Mutating a nanobody against a bacterial thioesterase

The target, a bacterial thioesterase: MVFSMSDTQPDSRTASHETMDQQGIFSRRFTVPESAIDINGHVNNLEYLKWMQEIALAHSAARGWHWDRYQQEGSSWVVRSHLIEYLRPAHAGDDLRLLTWIGGFSHRSSPRHYLFLRAGDHRPVVRAKTEWVYVDAGTGRPRPVPEAFRNAFTVIDDERRVLDIFRS

The starting nanobody binder, numbered sequentially along its chain: QVQLVQSGGGLVQAGGSLRLSCAASVRLSNIVIIGWYRQAPGKQRELVADIGAMGFTNYADSGKGRFTISRDNAKNTVYLQMNRLKPEDTAVYYCHAITVTGRPFGAWGQGTQVTVSS

Modelled complex:
């Protein structure tokens, strides 16, 4: 059996840092750093947005769509909107599992979903969604999402399906 | 707008080491991904290494095992330690950062020349 080494390199290796990519679900386990904590002792709400964007880029790169591919295409993805639901607080030193998947494709856009779970018991911490628009990098105008991009991802349109796959 | 100020390049003999620095105008906590790309004459710009807010790093095969990316949040600075340099590493190295509200391709530093003589 051969494990594919993703673009992730564990330079600061801990047992809690890992990446998985299966059946349309891309996930990372990580420890909440002290730098993410606000004055009230919980993860700052803006930190989740940062982690969402990072994992979206990582998932795209793992599927062959990283910076140089977008440069070759003359294209990019831009955010139209985020929806973020803060269900439970998290604290420094907590181990989280962040799941992300593509929820579908429109002609020029795609919703990406996220679920932050506590790694130990899989209780939801944050649920989120980003509406991404595929654009011409030079003009900023929307473009049709390429078939090569669509074919690189498995779409999952039901969070319950995601949880069944992840927990199985 | 993020501004990225680079330092640390120069001329070095093959087998030598250099450390590149990239100081950001915003706290590193506002940055999603930061790292380096390089461009040799007549070639396309390519990833060298980057580091994300979750602590995950990526290295291009060309520098894997020789280059180390790190960050110092107190100084708002990211470093690229380049060891066992080869003439093939000669290029302009560009710091690059993606922020939460930034432009689609992020922001670029001014570039620093690294020249490795045989």
């Amino acid at each position: 059996m051969v494990f594919s080494m993703s673009d992730t390199q564990p330079d600061s290796r801990t047992a809690s840092h890992e990446t998985m990519d299966q059946q349309g679900i891309f996930s990372r386990r990580f420890t909440v750093p002290e730098s993410a904590i606000d004055i009230n002792g919980h993860v700052n709400n803006l930190e989740y947005l940062k982690w969402m964007q990072e994992i979206a880029l990582a998932h795209s790169a793992a599927r062959g769509w990283h910076w140089d591919r977008y440069q070759q295409e003359g294209s990019s993805w831009v955010v139209r909107s985020h929806l973020i639901e803060y269900l439970r607080p998290a604290h420094a030193g907590d181990d989280l599992r962040l799941l992300t998947w593509i929820g579908g494709f429109s002609h020029r856009s795609s919703p990406r979903h996220y679920l932050f779970l506590r790694a130990g018991d899989h209780r939801p911490v944050v649920r989120a969604k980003t509406e991404w628009v595929y654009v011409d990098a030079g003009t900023g105008r929307p473009r049709p999402v390429p078939e090569a991009f669509r074919n690189a991802f498995t779409v999952i349109d039901d969070e319950r399906r995601v949880l069944d796959i992840f927990r199985s | 707008q993020v501004q990225l100020v680079q330092s640390g390049g120069g001329l070095v003999q093959a087998g030598g080491s250099l450390r590149l620095s990239c100081a950001a105008s915003v706290r590193l906590s506002n940055i999603v991904i930061i790292g380096w790309y390089r461009q040799a004459p007549g070639k396309q710009r390519e990833l060298v290494a980057d580091i994300g807010a979750m602590g995950f790093t990526n290295y291009a095969d060309s520098g894997k095992g020789r280059f180390t990316i790190s960050r110092d949040n107190a100084k708002n600075t990211v470093y690229l330690q380049m060891n066992r340099l080869k003439p093939e590493d000669t290029a302009v190295y560009y710091c690059h950062a993606i922020t939460v509200t930034g432009r689609p391709f992020g922001a670029w530093g001014q570039g620093t020349q690294v020249t490795v003589s045989s």

All structures and binding changes here are computed predictions that no measurement has confirmed.

Q: How does glutamate in place of the binder's Phe56, in CDR2, alter the interaction?

A: The predicted interaction is greatly diminished. Phenylalanine lies against target His17, Glu18 and Arg28, while glutamate keeps only Arg28, and binder Met54 loses its backbone hydrogen bond to His17. A charged side chain probably cannot replace the ring's broad surface.

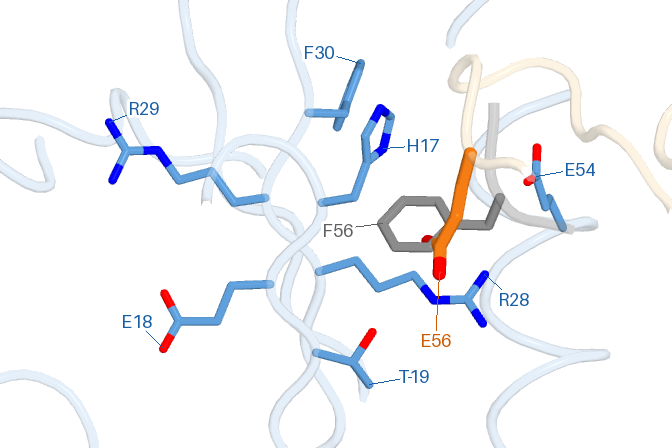
Glutamate (orange) in place of Phe56 (gray), with target residues including His17, Glu18 and Arg28 in blue. Here and below, any dashes link polar atoms that lie close in one sampled model; a bond that most other predictions lack is treated as absent in the text.

Q: Does phenylalanine in place of the binder's Tyr59, in CDR2, hurt or help?

A: Neither, by prediction. Removing the hydroxyl costs a hydrogen bond to target Asp11 and leaves no lasting contact, so that bond seems dispensable. The starting design remains the running best.

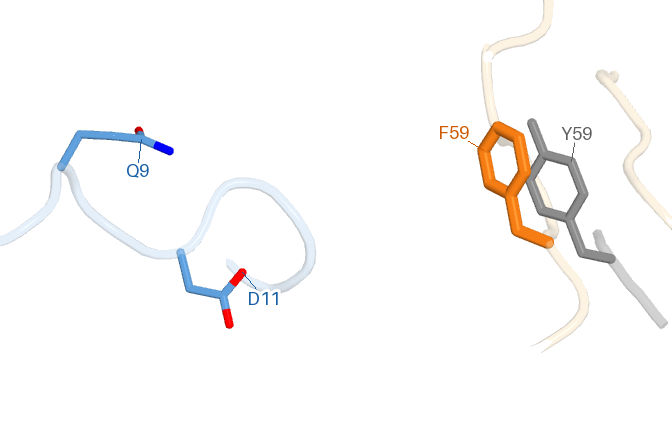
Phenylalanine in place of Tyr59, with target Gln9 and Asp11.

Q: Can I order tyrosine in place of the binder's Ala53, in CDR2, without worrying about losing binding?

A: Yes, binding is predicted to improve. Alanine touches target Lys50 and makes a backbone hydrogen bond to Glu54. Tyrosine keeps both, adds packing against target Glu47 and Trp51, and hydrogen-bonds to Glu47. It appears to fill room that alanine leaves empty on this helix. This variant becomes the running best.

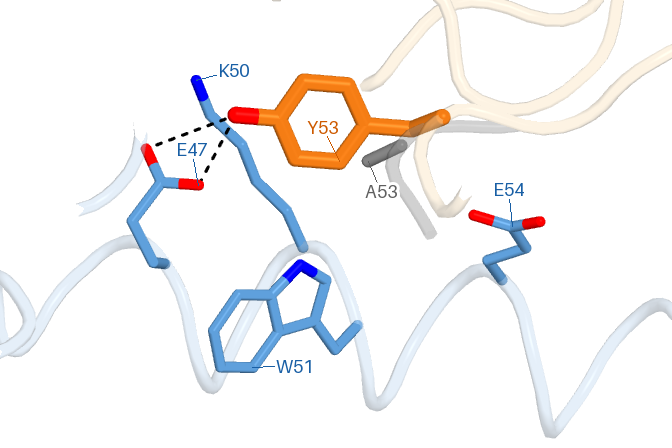
Tyrosine in place of Ala53, with target Glu47, Lys50, Trp51 and Glu54.

Q: With tyrosine in place of its Asn58, in CDR2, does the binder hold onto the target as well as before?

A: No, it is predicted to hold less well. Asparagine has no stable contact, and tyrosine only grazes target His66. The binder shifts, gaining some contacts but losing others, including the hydrogen bond from its Tyr37 to target Trp67. The extra bulk may disturb more than it adds.

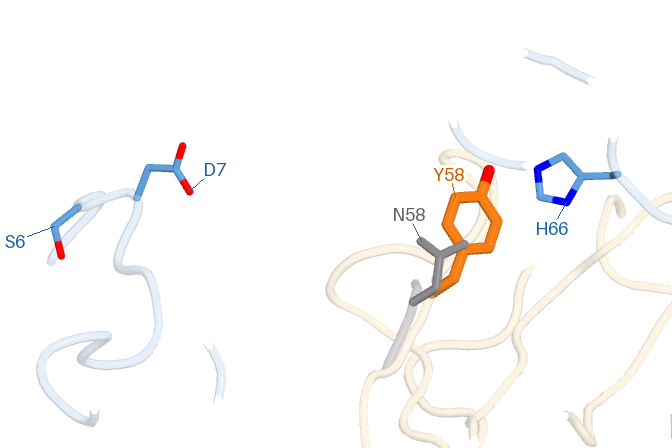
Tyrosine in place of Asn58, with target Ser6, Asp7 and His66.

Q: Is binding gained or reduced with tryptophan in place of the binder's Tyr53?

A: Reduced, in the model. Tryptophan rests against target Lys50 and Glu54 but gives up Trp51 and both the packing and the hydrogen bond with Glu47. The larger ring apparently cannot sit as tyrosine does.

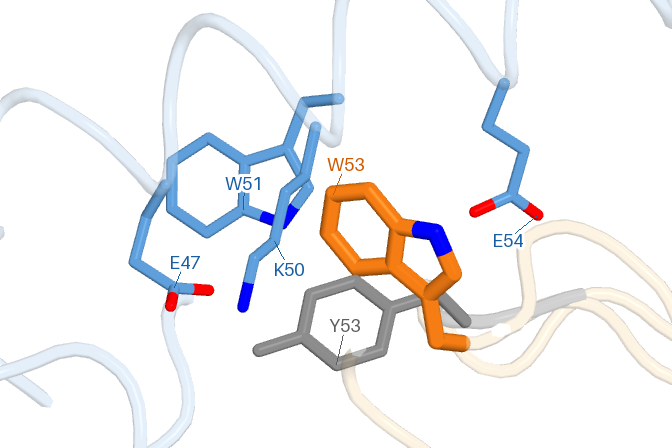
Tryptophan in place of Tyr53, with target Glu47, Lys50, Trp51 and Glu54.

Q: What does proline in place of the binder's Tyr53 do to the interaction?

A: It sharply diminishes the predicted interaction. Proline touches only target Glu54, losing Glu47, Lys50 and Trp51. The backbone hydrogen bond to Glu54 also disappears, plausibly because proline has no amide hydrogen and constrains the loop.

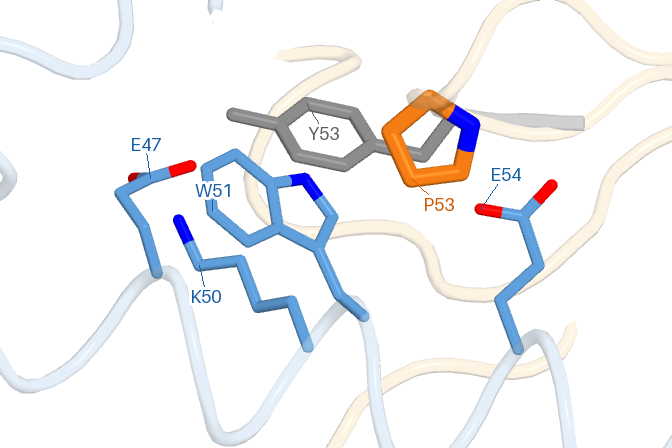
Proline in place of Tyr53, with target Glu47, Lys50, Trp51 and Glu54.

Q: Does glutamate in place of the binder's Ser29, in CDR1, help or hurt?

A: Neither; computed binding is about the same. Both residues hydrogen-bond to target Lys50 through the backbone, and the new negative charge forms no salt bridge with that lysine. Ser29 stays.

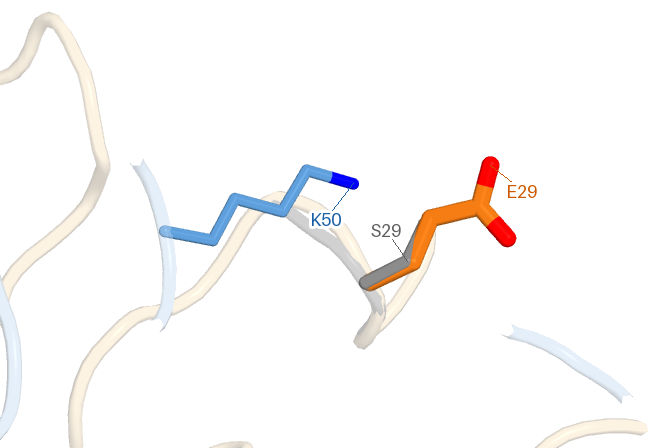
Glutamate in place of Ser29, with target Lys50.

Q: Can I order valine in place of the binder's Phe56 without risking binding?

A: No, predicted binding drops. In the running best, the ring covers target His17, Glu18, Arg28 and Phe30. Valine reaches only His17 and Arg28, and binder Met54 again loses its bond to His17. Being hydrophobic seems insufficient without the ring's reach.

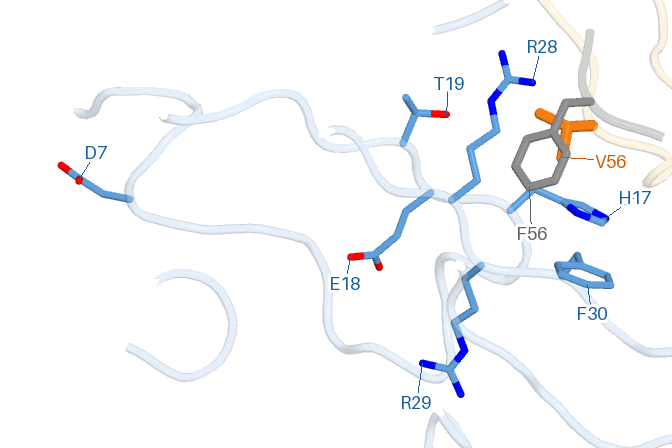
Valine in place of Phe56, with target His17, Glu18, Arg28 and Phe30.

Q: Does the variant with phenylalanine in place of the binder's Tyr53 hold on as well as before?

A: No, its modelled hold is far weaker. The ring still meets target Lys50 and Trp51, and the backbone bond to Glu54 survives, but all contact with Glu47 goes. Since only the hydroxyl is removed, its hydrogen bond to Glu47 is probably central to tyrosine's advantage.

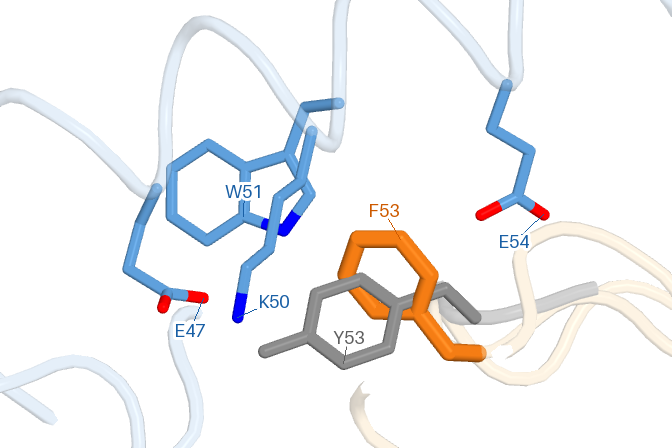
Phenylalanine in place of Tyr53, with target Glu47, Lys50, Trp51 and Glu54.

Q: Is binding gained or reduced with leucine in place of the binder's Phe105, in CDR3?

A: Neither; the prediction is essentially unchanged. Leucine keeps target Tyr70 and trades Gln71 and Ala137 for Ser76, suggesting that an aromatic ring is optional here. The running best keeps Phe105.

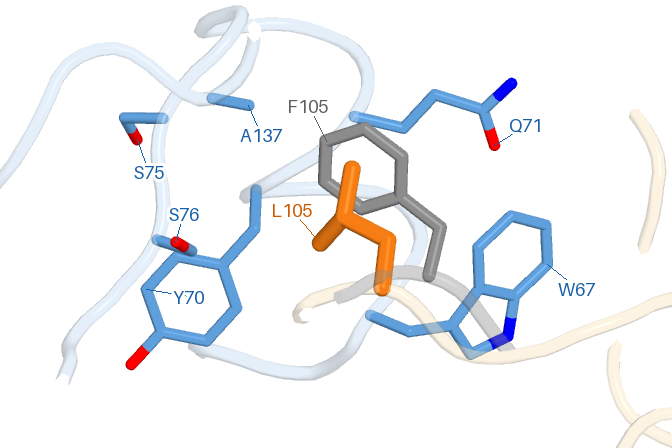
Leucine in place of Phe105, with target Tyr70, Gln71, Ser76 and Ala137.

Q: How does methionine in place of the binder's Ser29 alter the interaction?

A: The computed interaction is diminished. The backbone bond to target Lys50 persists, and the longer side chain finds no partner. As the binder shifts, its Val32 leaves target Leu57, and its Ile98 moves from target Trp67 to Leu57. These changes do not clearly explain the drop.

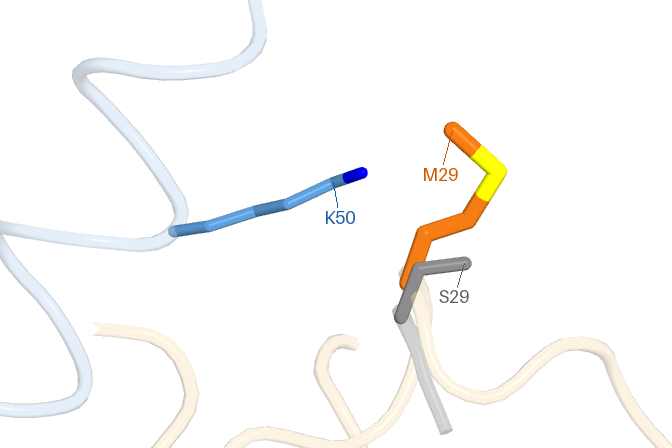
Methionine in place of Ser29, with target Lys50.

Q: Does tyrosine in place of the binder's Phe56 hurt or help?

A: Neither, according to the model. Tyrosine keeps target His17, Glu18 and Arg28, exchanges Phe30 for Arg29, and hydrogen-bonds to the backbone of Glu18 and Arg29. The new bonds may merely repay the cost of taking a hydroxyl out of water. Phe56 is retained.

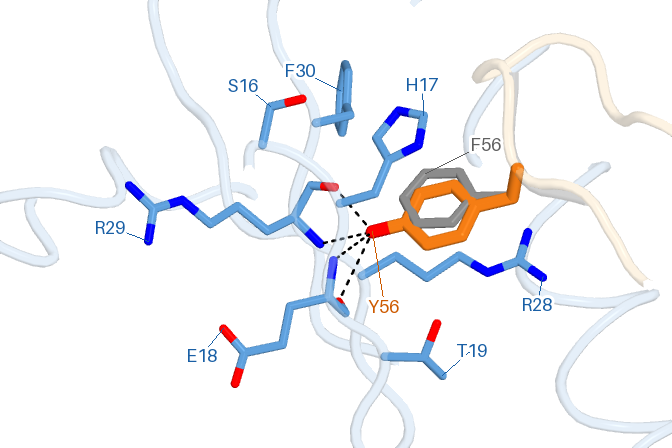
Tyrosine in place of Phe56, with target His17, Glu18, Arg28, Arg29 and Phe30.

Q: Can I order arginine in place of the binder's Tyr53 without fear of losing binding?

A: No, binding is expected to fall steeply. Arginine forms a salt bridge with target Glu47, but brings positive charge close to target Lys50 and no longer packs against Glu47 or Trp51. Repulsion and lost packing likely outweigh the bridge, so reaching Glu47 is not enough.

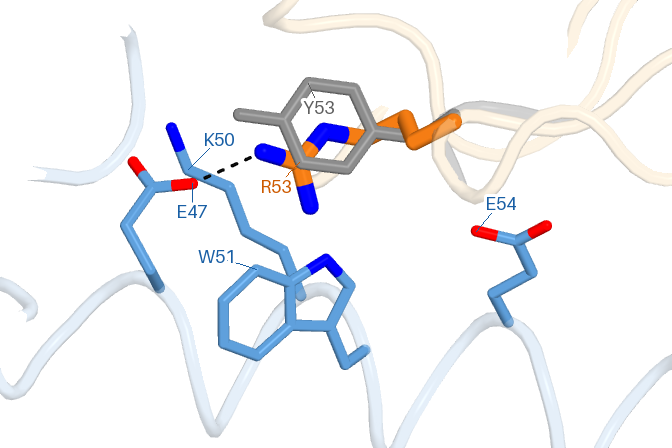
Arginine in place of Tyr53, with target Glu47, Lys50, Trp51 and Glu54.

Q: With proline in place of its Ser29, does the binder still hold on as well?

A: No, it is predicted to hold far less well. The backbone bond to target Lys50 remains, though the binder shifts and its Phe105 leaves target Tyr70. Proline may strain CDR1, but the contacts do not account for so large a loss.

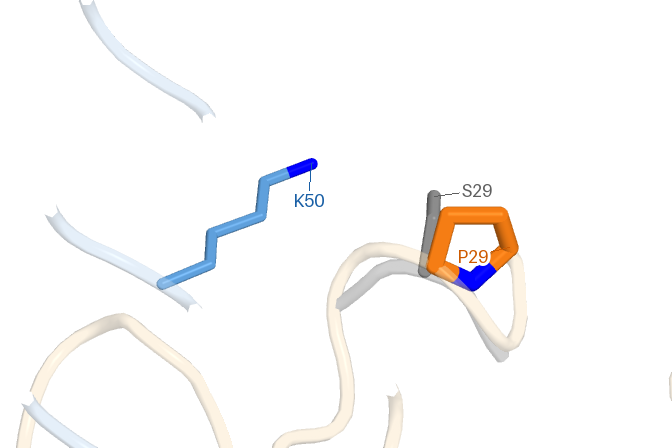
Proline in place of Ser29, with target Lys50.

Q: Is binding gained or reduced with isoleucine in place of the binder's Pro104, in CDR3?

A: Gained, by prediction. Proline only brushes target Ser76. Isoleucine nestles against target Leu57, Trp67, Trp77 and Trp132, while its backbone hydrogen-bonds to Ser76 and to the backbone of Trp77. The branched side chain probably suits this hydrophobic cluster, and the restored amide hydrogen may help the loop pair with the target's strand. Binder His96 gains a hydrogen bond to Trp67, as binder Tyr37 and Ile98 lose contact with it. This variant becomes the running best.

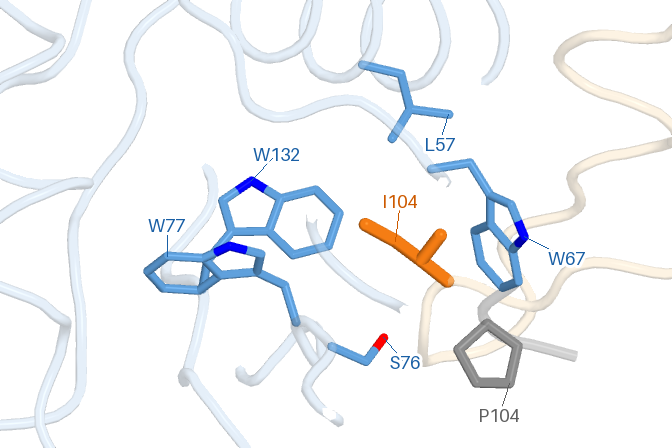
Isoleucine in place of Pro104, with target Leu57, Trp67, Ser76, Trp77 and Trp132.

The best design overall carries tyrosine in place of Ala53 and isoleucine in place of Pro104. It is predicted to bind far better than the start, with a confidently modelled interface.

Its sequence: QVQLVQSGGGLVQAGGSLRLSCAASVRLSNIVIIGWYRQAPGKQRELVADIGYMGFTNYADSGKGRFTISRDNAKNTVYLQMNRLKPEDTAVYYCHAITVTGRIFGAWGQGTQVTVSS

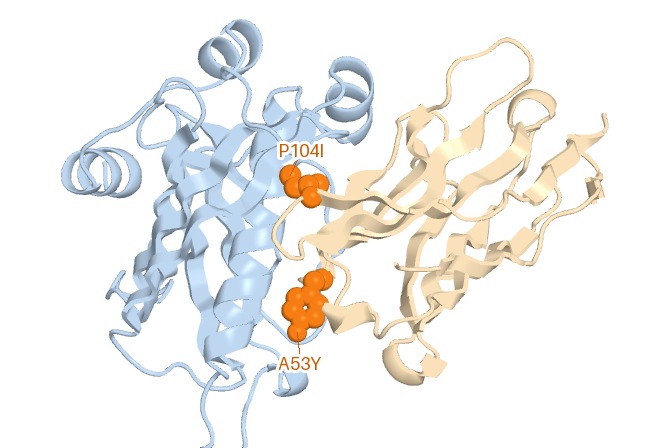
The final complex, with the target pale blue, the binder pale orange and the mutated side chains as orange spheres.

For this target, the predictions favor tyrosine at binder position 53, with its ring against target Lys50 and Trp51 and its hydroxyl at Glu47. They favor an aromatic ring at binder position 56, either phenylalanine or tyrosine, over target His17 and Arg28. At binder position 104 they favor isoleucine, the only replacement tried, among target Leu57, Trp67, Trp77 and Trp132. Binder Val32, Met54, Ile98 and Val100 add packing but are not varied.

The predictions disfavor tryptophan, phenylalanine, proline or arginine at binder position 53, glutamate or valine at 56, methionine or proline at 29, and tyrosine at 58. Glutamate at 29, phenylalanine at 59 and leucine at 105 appear tolerated but bring no computed gain.